Mutating a minibinder against a Dabb family protein

The surface this binder covers is a largely helical patch on a Dabb family protein from a Legionellales bacterium. Every structure and binding outcome described here comes from computation, not experiment.

Target sequence: MIRHTILFKTKPSATKQTLEQAFAHFIALKNKLPGIVNFVGGECDFHERSVNKAFTHVFFIDFENESALDTFFHDPVTHPAKDEIVNLAEGGYDGLIGFNLKT

Starting sequence of the 87-residue minibinder: SMSVEEQKAQLEAKGAAATRLITELLEAKLSGGERKALEKEALERFDEMLAFYKRVDDPEVKIMAKGTLQLIGLYFDIDVDEAIRNN

The two are predicted to dock like this:
């Protein structure tokens, strides 16, 4: 299983509603693409001792395997969901911190 | 014509209603009757958002309104660009 993880800081214009909508797009993708195991998104809750608290939100998508992850990265059905995150993120695409965790 | 602030307020209300309905359809355990009722409501919210999308002119509001249409469209397999052209 691969946990694809994204951290971002919301623009001042982002609202609870626009974030809920963006996350709902990813939840809906579970029914449209193979191998999506889970989606979780929410506010960052930093430990008080954290030095860098630059990000406000995090989400992850769990994929069964690399084939499912590759499909997610290339299938156009994912574009609206990705565009909503980019539109809400300070710095747009360049403001996202993305990485994978193998589990 | 609507001010930008009025456009944003209506976007927020309509977007929240649609997002709540789609999230419930995706995650709640629903009877067949409950599901059919919520699907009917979601399609009504789609039609309302489509009419709103065509009335507004602020670029940011239009982008976000289309995002709501695309969320509902994803659930129902609706081609949003075609719906915009035909209405």
């Amino acid at each position: 299983m691969i946990r694809h993880t994204i951290l971002f800081k919301t623009k001042p214009s982002a609202t609870k509603q626009t974030l809920e909508q963006a996350f709902a797009h990813f939840i809906a993708l579970k029914n449209k693409l193979p191998g999506i195991v889970n989606f979780v998104g929410g506010e960052c809750d930093f430990h008080e001792r954290s030095v860098n608290k630059a990000f406000t939100h995090v989400f992850f998508i769990d994929f069964e395997n690399e084939s499912a992850l590759d499909t997610f990265f290339h299938d156009p059905v994912t574009h609206p969901a990705k565009d909503e995150i980019v539109n809400l993120a300070e710095g747009g695409y360049d403001g996202l911190i993305g990485f994978n965790l193998k589990t | 014509s609507m001010s930008v602030e009025e456009q944003k307020a209506q976007l927020e209300a309509k977007g929240a209603a649609a997002t709540r309905l789609i999230t419930e359809l995706l995650e709640a355990k629903l009877s067949g009757g409950e599901r059919k009722a919520l699907e009917k409501e979601a399609l009504e919210r789609f039609d309302e958002m489509l009419a709103f999308y065509k009335r507004v002119d602020d670029p940011e509001v239009k982008i976000m309104a289309k995002g709501t249409l695309q969320l509902i469209g994803l659930y129902f397999d609706i081609d949003v660009d075609e719906a915009i052209r035909n209405n």

The binder's first helix lies along the target from Gln17 to Ala28. Its third helix sets Leu71 against target Ala24 and His25, and Leu74 against Ala28, Leu29 and Lys32, while Asp77, in the following loop, forms a salt bridge with that lysine. All mutations are in the binder, and each trial builds on the current lead, initially this starting design.

Trial 1. Where Gly15→Ala, Ala16→Phe and Glu60→Asp are made, predicted affinity slips. Ala15 and Phe16 both pack against target Gln17, but the backbone hydrogen bond from position 15 is gone, and Asp60 loses a faint contact with target Ser13. Binder Thr19 and Met64 also let go of target Glu20 and Thr18, respectively, so the added bulk may nudge the binder out of place.

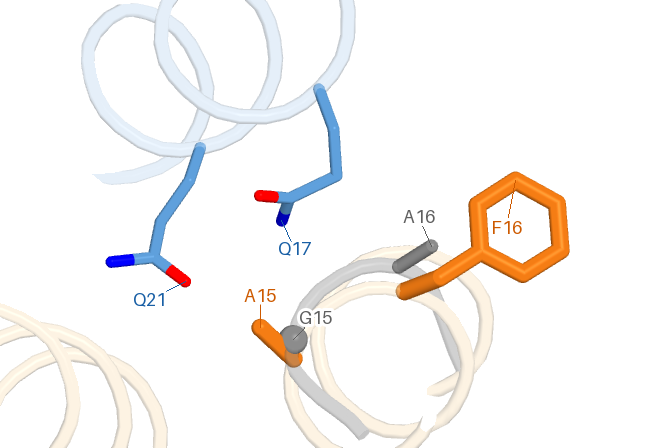
Gly15→Ala and Ala16→Phe near target Gln17 and Gln21, with old side chains gray, new ones orange and target residues blue. Here and below, any dashes link polar atoms that lie close in one sampled model; the text counts only contacts that most of the models share.

Trial 2. With Gln70→Arg, Leu71→Phe and Leu74→Ile introduced, computed affinity falls sharply. No reliable bound arrangement emerges, so there are no new contacts to read. Gln70 rests on target Pro80 in the lead, and reshaping it along with both leucines plausibly spoils the fit of the third helix.

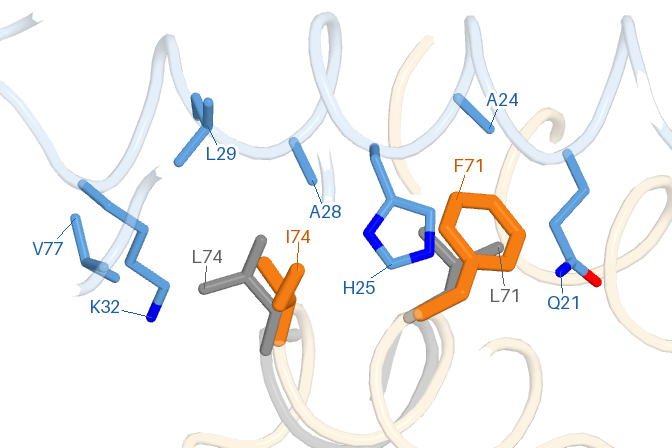
Leu74→Ile and Leu71→Phe, overlaid on the earlier pose, by target Ala24, His25, Ala28 and Lys32.

Trial 3. Ala17→Glu, Met64→Phe and Gly67→Tyr, compared with the current lead, produce tighter predicted binding. Gly67 offered only a backbone hydrogen bond to target His25, whereas Tyr67 packs on Asp83 and Glu84 and hydrogen-bonds to Asn87 and the Asp83 backbone. Phe64 leaves target Thr18 for Asn87 and Leu88, and binder position 17 makes no lasting contact either way. Wider coverage of this second target helix is the likely benefit, and all three mutations go forward.

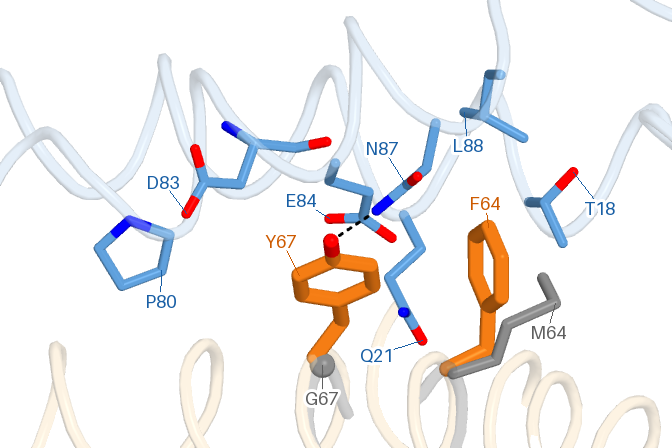
Gly67→Tyr and Met64→Phe with target Thr18, Asp83, Glu84, Asn87 and Leu88.

Trial 4. Following Glu12→Gln, Glu27→Ser and Leu74→Ser, the complex shows greatly impaired binding in the model. Gln12 packs on target Gln17 as the glutamate did, but Ser27 no longer reaches target Ile27. Ser74 keeps the backbone hydrogen bond to target Lys32 while giving up the leucine's packing, probably leaving nonpolar surface poorly covered. The lead stands.

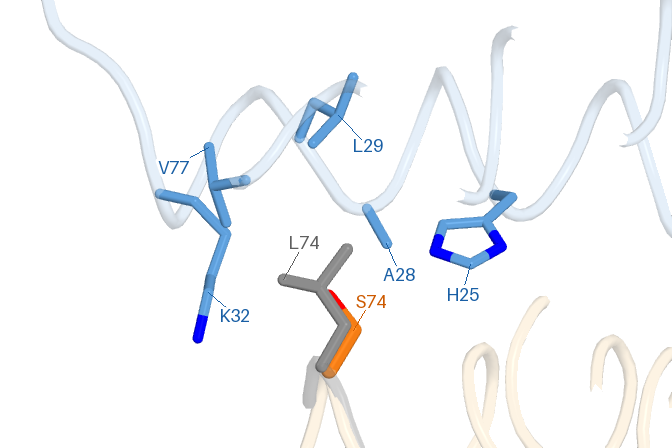
Leu74→Ser facing target Ala28, Leu29 and Lys32.

Trial 5. The thing to know about Tyr67→Gln, Gln70→Leu and Leu74→Glu is that together they are predicted to weaken the interaction severely. Gln67 hydrogen-bonds to target His25 and touches Glu84, but abandons Asp83 and Asn87, while Leu70 still sits on Pro80. Glu74 retains only the backbone bond to target Lys32. One might expect a salt bridge there, but none appears, and a carboxylate is a poor partner for Ala28 and Leu29.

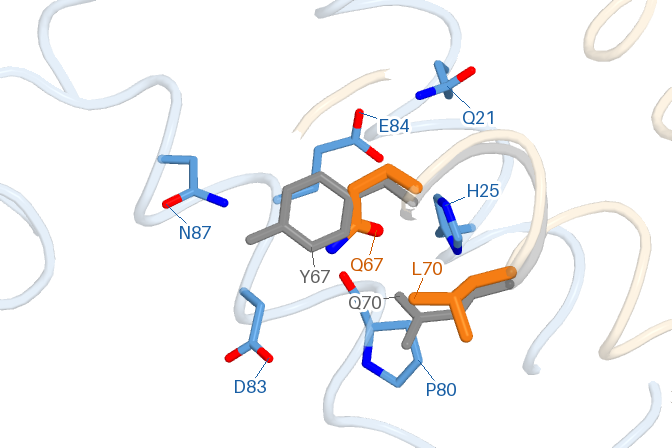
Tyr67→Gln and Gln70→Leu among target His25, Pro80, Glu84 and Asn87.

Trial 6. Where Thr19→Asn, Gln70→Ser and Leu71→Gln are made, expected affinity drops steeply, and the binder cannot be placed with confidence. In the lead, Thr19 packs on target Glu20 and Gln21, Gln70 on Pro80, and Leu71 on Ala24 and His25. Each replacement is shorter or more polar, so the loss may reflect thinner packing across the interface.

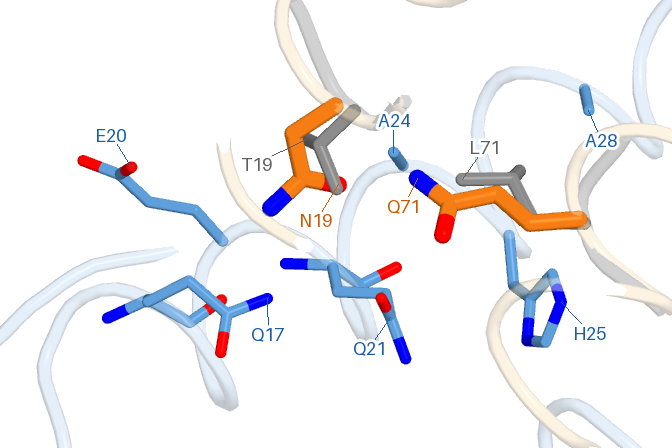
Leu71→Gln and Thr19→Asn, overlaid on the earlier pose, near target Glu20, Gln21, Ala24 and His25.

Trial 7. With Tyr67→Ser, Gln70→Leu and Leu74→Glu introduced, modelled affinity falls a long way. Leu70 and Glu74 behave as in trial 5, and Ser67 hydrogen-bonds to target Gln21, His25 and Glu84. Binder Glu27 gains a salt bridge with target Lys30 and Phe64 picks up Gln21 and Glu84, although Thr19 loses Gln21. These new contacts apparently cannot repay the lost packing of Tyr67 and Leu74.

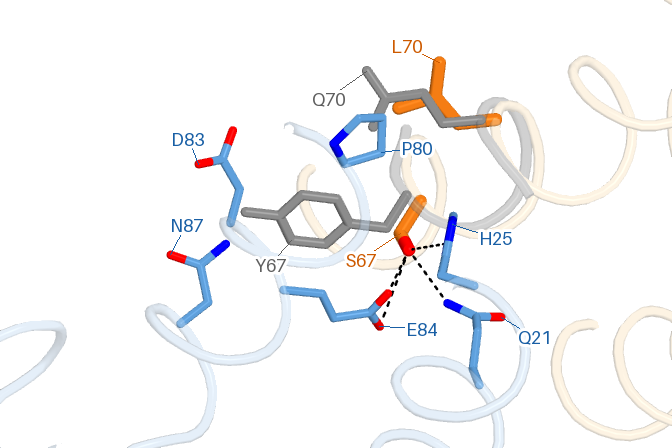
Tyr67→Ser and Gln70→Leu with target Gln21, His25, Pro80 and Glu84.

Trial 8. Ile63→Thr, Phe64→Met and Gln70→His, set against the current lead, give tighter computed binding. Thr63 drops a marginal contact with target Asn87, the restored Met64 returns to Thr18, and His70 takes over the packing on Pro80. Binder Tyr67 now packs against Asn87 instead of hydrogen-bonding to it. A histidine ring may suit the proline well, but the contacts do not single out a cause. This variant becomes the lead.

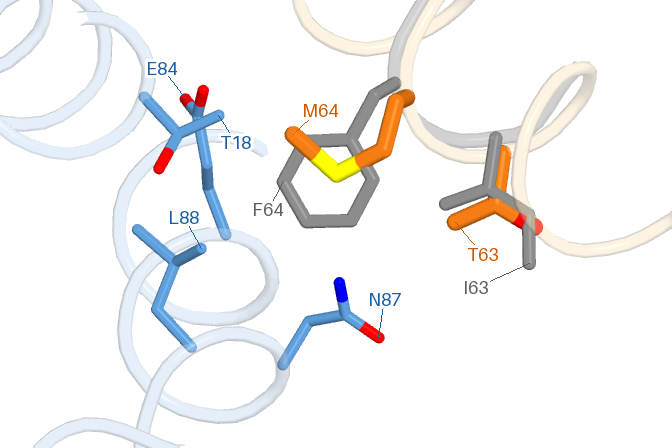
Phe64→Met and Ile63→Thr with target Thr18, Glu84, Asn87 and Leu88.

Trial 9. Following Glu12→Met, Met64→Arg and Leu74→Ala, the complex shows impaired predicted binding. Met12 only grazes target Gln17, and Arg64 trades packing on Thr18 for a hydrogen bond to Asn87. Ala74 just brushes target His25, Ala28 and Lys32, and binder Tyr75 loses its backbone bond to that lysine. The setback is milder than with serine or glutamate at 74, perhaps because alanine is at least nonpolar, though the accompanying mutations differ.

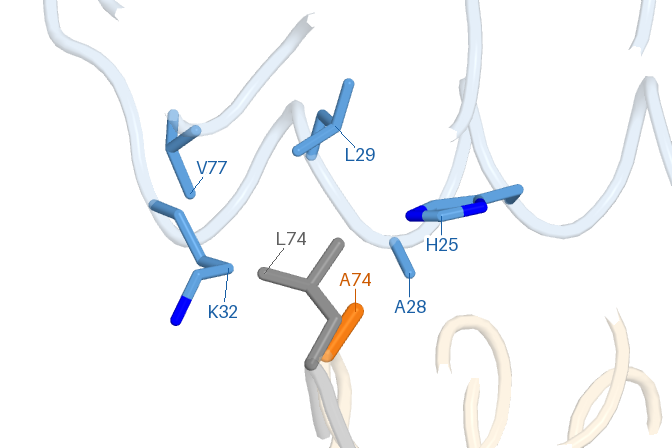
Leu74→Ala opposite target His25, Ala28, Leu29 and Lys32.

Trial 10. Taken together, Thr19→Tyr, Glu27→Leu and Glu60→Ser are expected to weaken the interaction greatly, and they yield no trustworthy complex. The two glutamates make only glancing contacts in the lead, with target Ile27 and Ser13 respectively. Suspicion therefore falls on position 19, where a tyrosine may not fit the threonine's space against target Glu20 and Gln21.

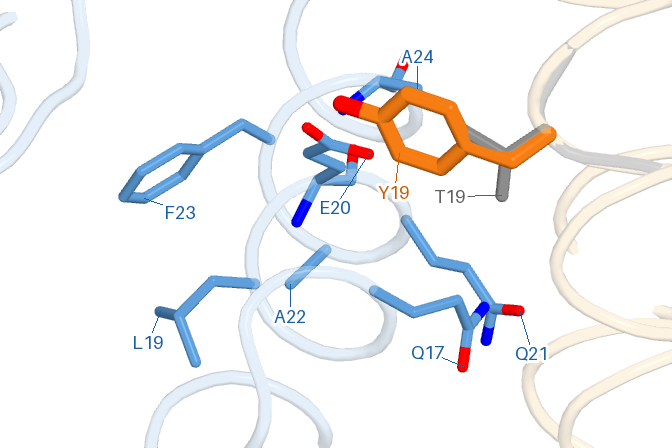
Thr19→Tyr, overlaid on the earlier pose, beside target Gln17, Glu20, Gln21 and Ala24.

Trial 11. Where Thr68→Gln, Tyr75→Ile and Asp77→Leu are made, predicted affinity plunges and the binder's placement becomes uncertain. Leucine cannot form the aspartate's salt bridge to target Lys32, and the branched Ile75 might disturb the backbone bond to the same lysine. Gln68 may also be too long to reproduce the threonine's hydrogen bond to target Gln21.

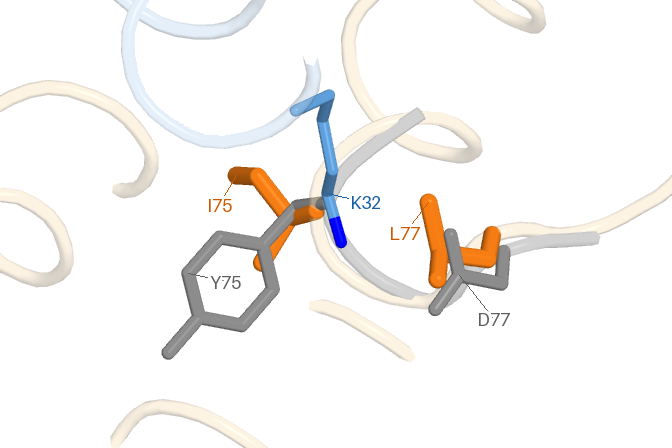
Asp77→Leu and Tyr75→Ile, overlaid on the earlier pose, near target Lys32.

Trial 12. With Tyr67→Asn, Leu74→Ser and Asp77→Trp introduced, computed affinity falls heavily, again without a dependable pose. The mutations remove the ring lying on target Asp83, Glu84 and Asn87, the leucine covering Ala28 and Leu29, and the charge paired with Lys32. Any of these losses could contribute.

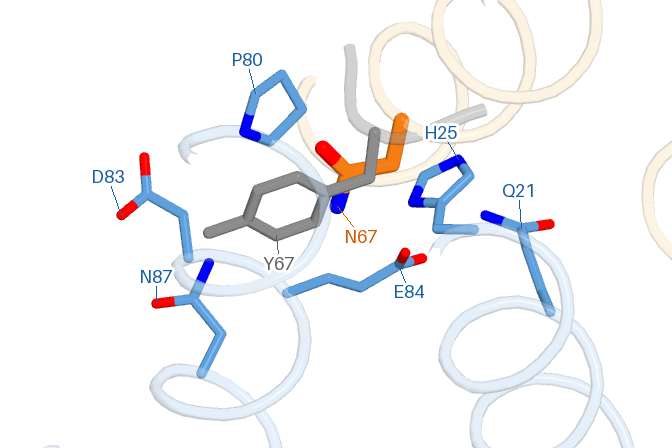
Tyr67→Asn among target His25, Asp83, Glu84 and Asn87.

Trial 13. Glu27→Thr, Leu74→Asn and Tyr75→Phe, compared with the current lead, produce far looser predicted binding and no well-defined complex. Glu27 is peripheral and Tyr75 bonds to target Lys32 through its backbone, which phenylalanine could also do. The likeliest cause is Asn74, which has roughly leucine's shape but would bring a polar amide to target Ala28 and Leu29.

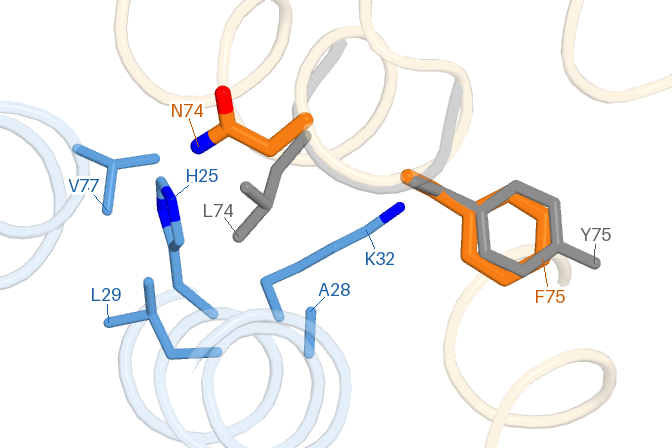
Leu74→Asn and Tyr75→Phe, overlaid on the earlier pose, by target Ala28, Leu29 and Lys32.

Trial 14. Following Leu26→Val, Leu71→Phe and Leu74→Ile, the modelled complex shows weaker binding. Val26 keeps target Ile27 and Ala28, and Phe71 adds Gln21 to Ala24 and His25. Ile74 holds target Leu29 and Lys32 and reaches Val77, but loses Ala28 and the backbone bond. Binder Glu27 and Thr68 gain packing on target Ile27 and Gln21, respectively, while Thr19 loses both its partners, which suggests a shifted fit. The same mutations at 71 and 74 fared worse in trial 2, alongside Arg70 and on a different lead.

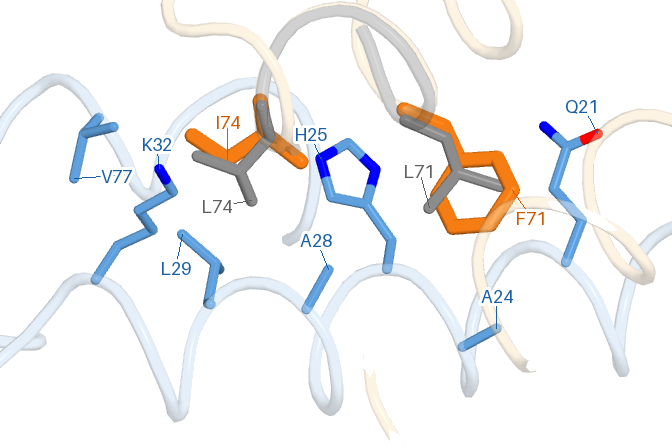
Leu74→Ile and Leu71→Phe with target Gln21, His25, Leu29, Lys32 and Val77.

Trial 15. What matters about Leu71→Ile, Leu74→Phe and Tyr75→Glu is that they greatly weaken the computed interaction, leaving no credible pose. Positions 71 and 74 stay hydrophobic, so their shape may matter against the target stretch from Ala24 to Lys32. Replacing Tyr75 with a charge could also unsettle the binder's own helix.

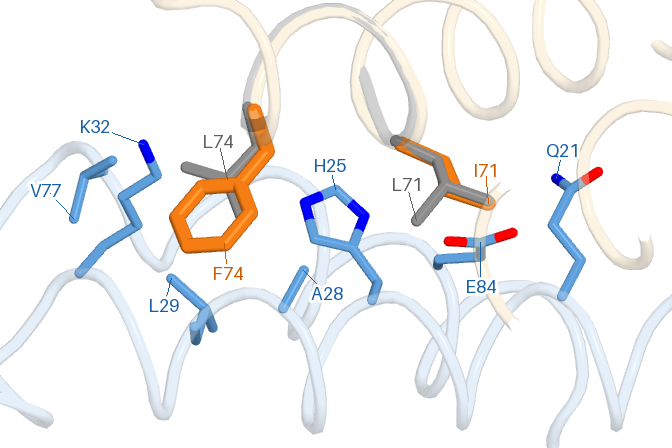
Leu74→Phe and Leu71→Ile, overlaid on the earlier pose, near target His25, Ala28, Leu29 and Lys32.

Trial 16. Where Glu27→Ala, Leu74→Met and Asp77→Leu are made, expected affinity drops a long way, and the binding geometry is unresolved. Glu27 has little contact to lose, and methionine is usually a mild substitute for leucine. However, the salt bridge to target Lys32 is removed too, as in trials 11 and 12, so Met74 cannot be judged alone.

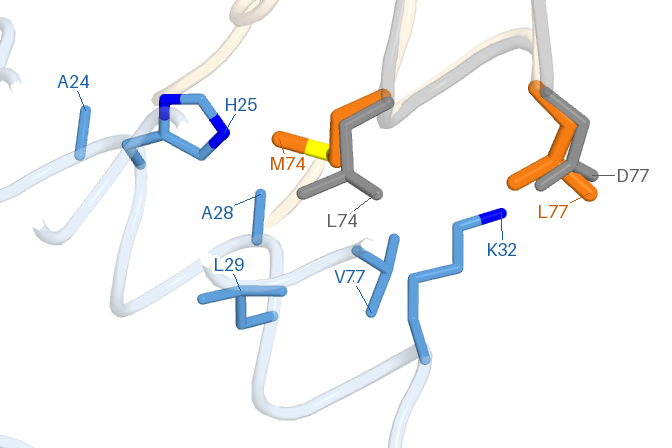
Leu74→Met and Asp77→Leu, overlaid on the earlier pose, by target Ala28, Leu29 and Lys32.

Trial 17. With Glu12→Asp, Gly15→Phe and His70→Arg introduced, predicted affinity falls sharply, with no convincing placement of the binder. Asp12 may be too short to pack on target Gln17, and Phe15 adds bulk where the glycine backbone bonds to that residue. Arg70, also present in trial 2, replaces the ring on target Pro80 with a long, charged chain that may fit poorly.

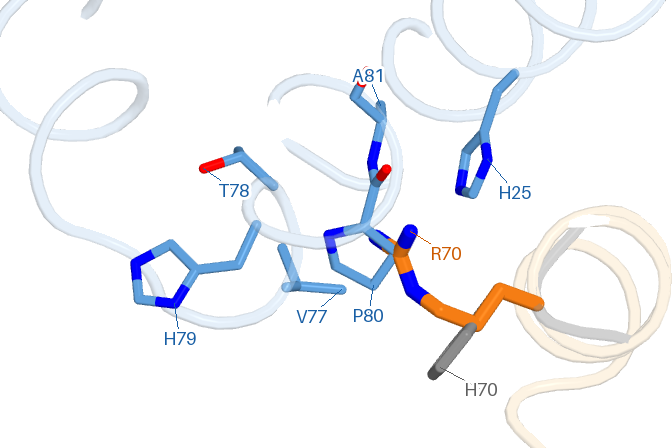
His70→Arg, overlaid on the earlier pose, near target His25, Val77 and Pro80.

The best design overall is the lead from trial 8, which differs from the start by Ala17→Glu, Ile63→Thr, Gly67→Tyr and Gln70→His. It is predicted to bind far better than the start, and its interface is modelled with confidence.

Final sequence: SMSVEEQKAQLEAKGAEATRLITELLEAKLSGGERKALEKEALERFDEMLAFYKRVDDPEVKTMAKYTLHLIGLYFDIDVDEAIRNN

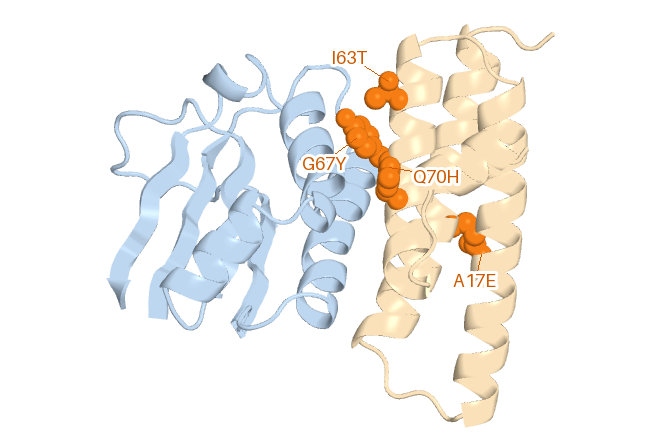
The whole final complex, with the target pale blue, the binder pale orange and side chains that differ from the start as orange spheres.

No mutation was tested alone, so what this target wants must be inferred from combinations. The predictions favor leucines at binder positions 71 and 74, covering target Ala24, His25, Ala28 and Leu29, with Leu26 alongside on Ile27 and Ala28. They favor Asp77 and the backbone at 74 and 75 holding target Lys32, and Thr68 hydrogen-bonding to Gln21. On the target's other helix, they favor a tyrosine at 67 spanning Asp83, Glu84 and Asn87, with histidine at 70 on Pro80. Near target Gln17 to Gln21, the preferred arrangement keeps binder Gly15, Ala16 and Thr19 compact, flanked by Glu12 and Met64.

The predictions argue against bulk at 15 or 19, arginine at 70, smaller polar substitutes for Tyr67, and removing the charge at 77. Above all, they discourage trading away the leucines at 71 and 74: every variant that replaced either is computed to bind more weakly, even when it gained hydrogen bonds elsewhere.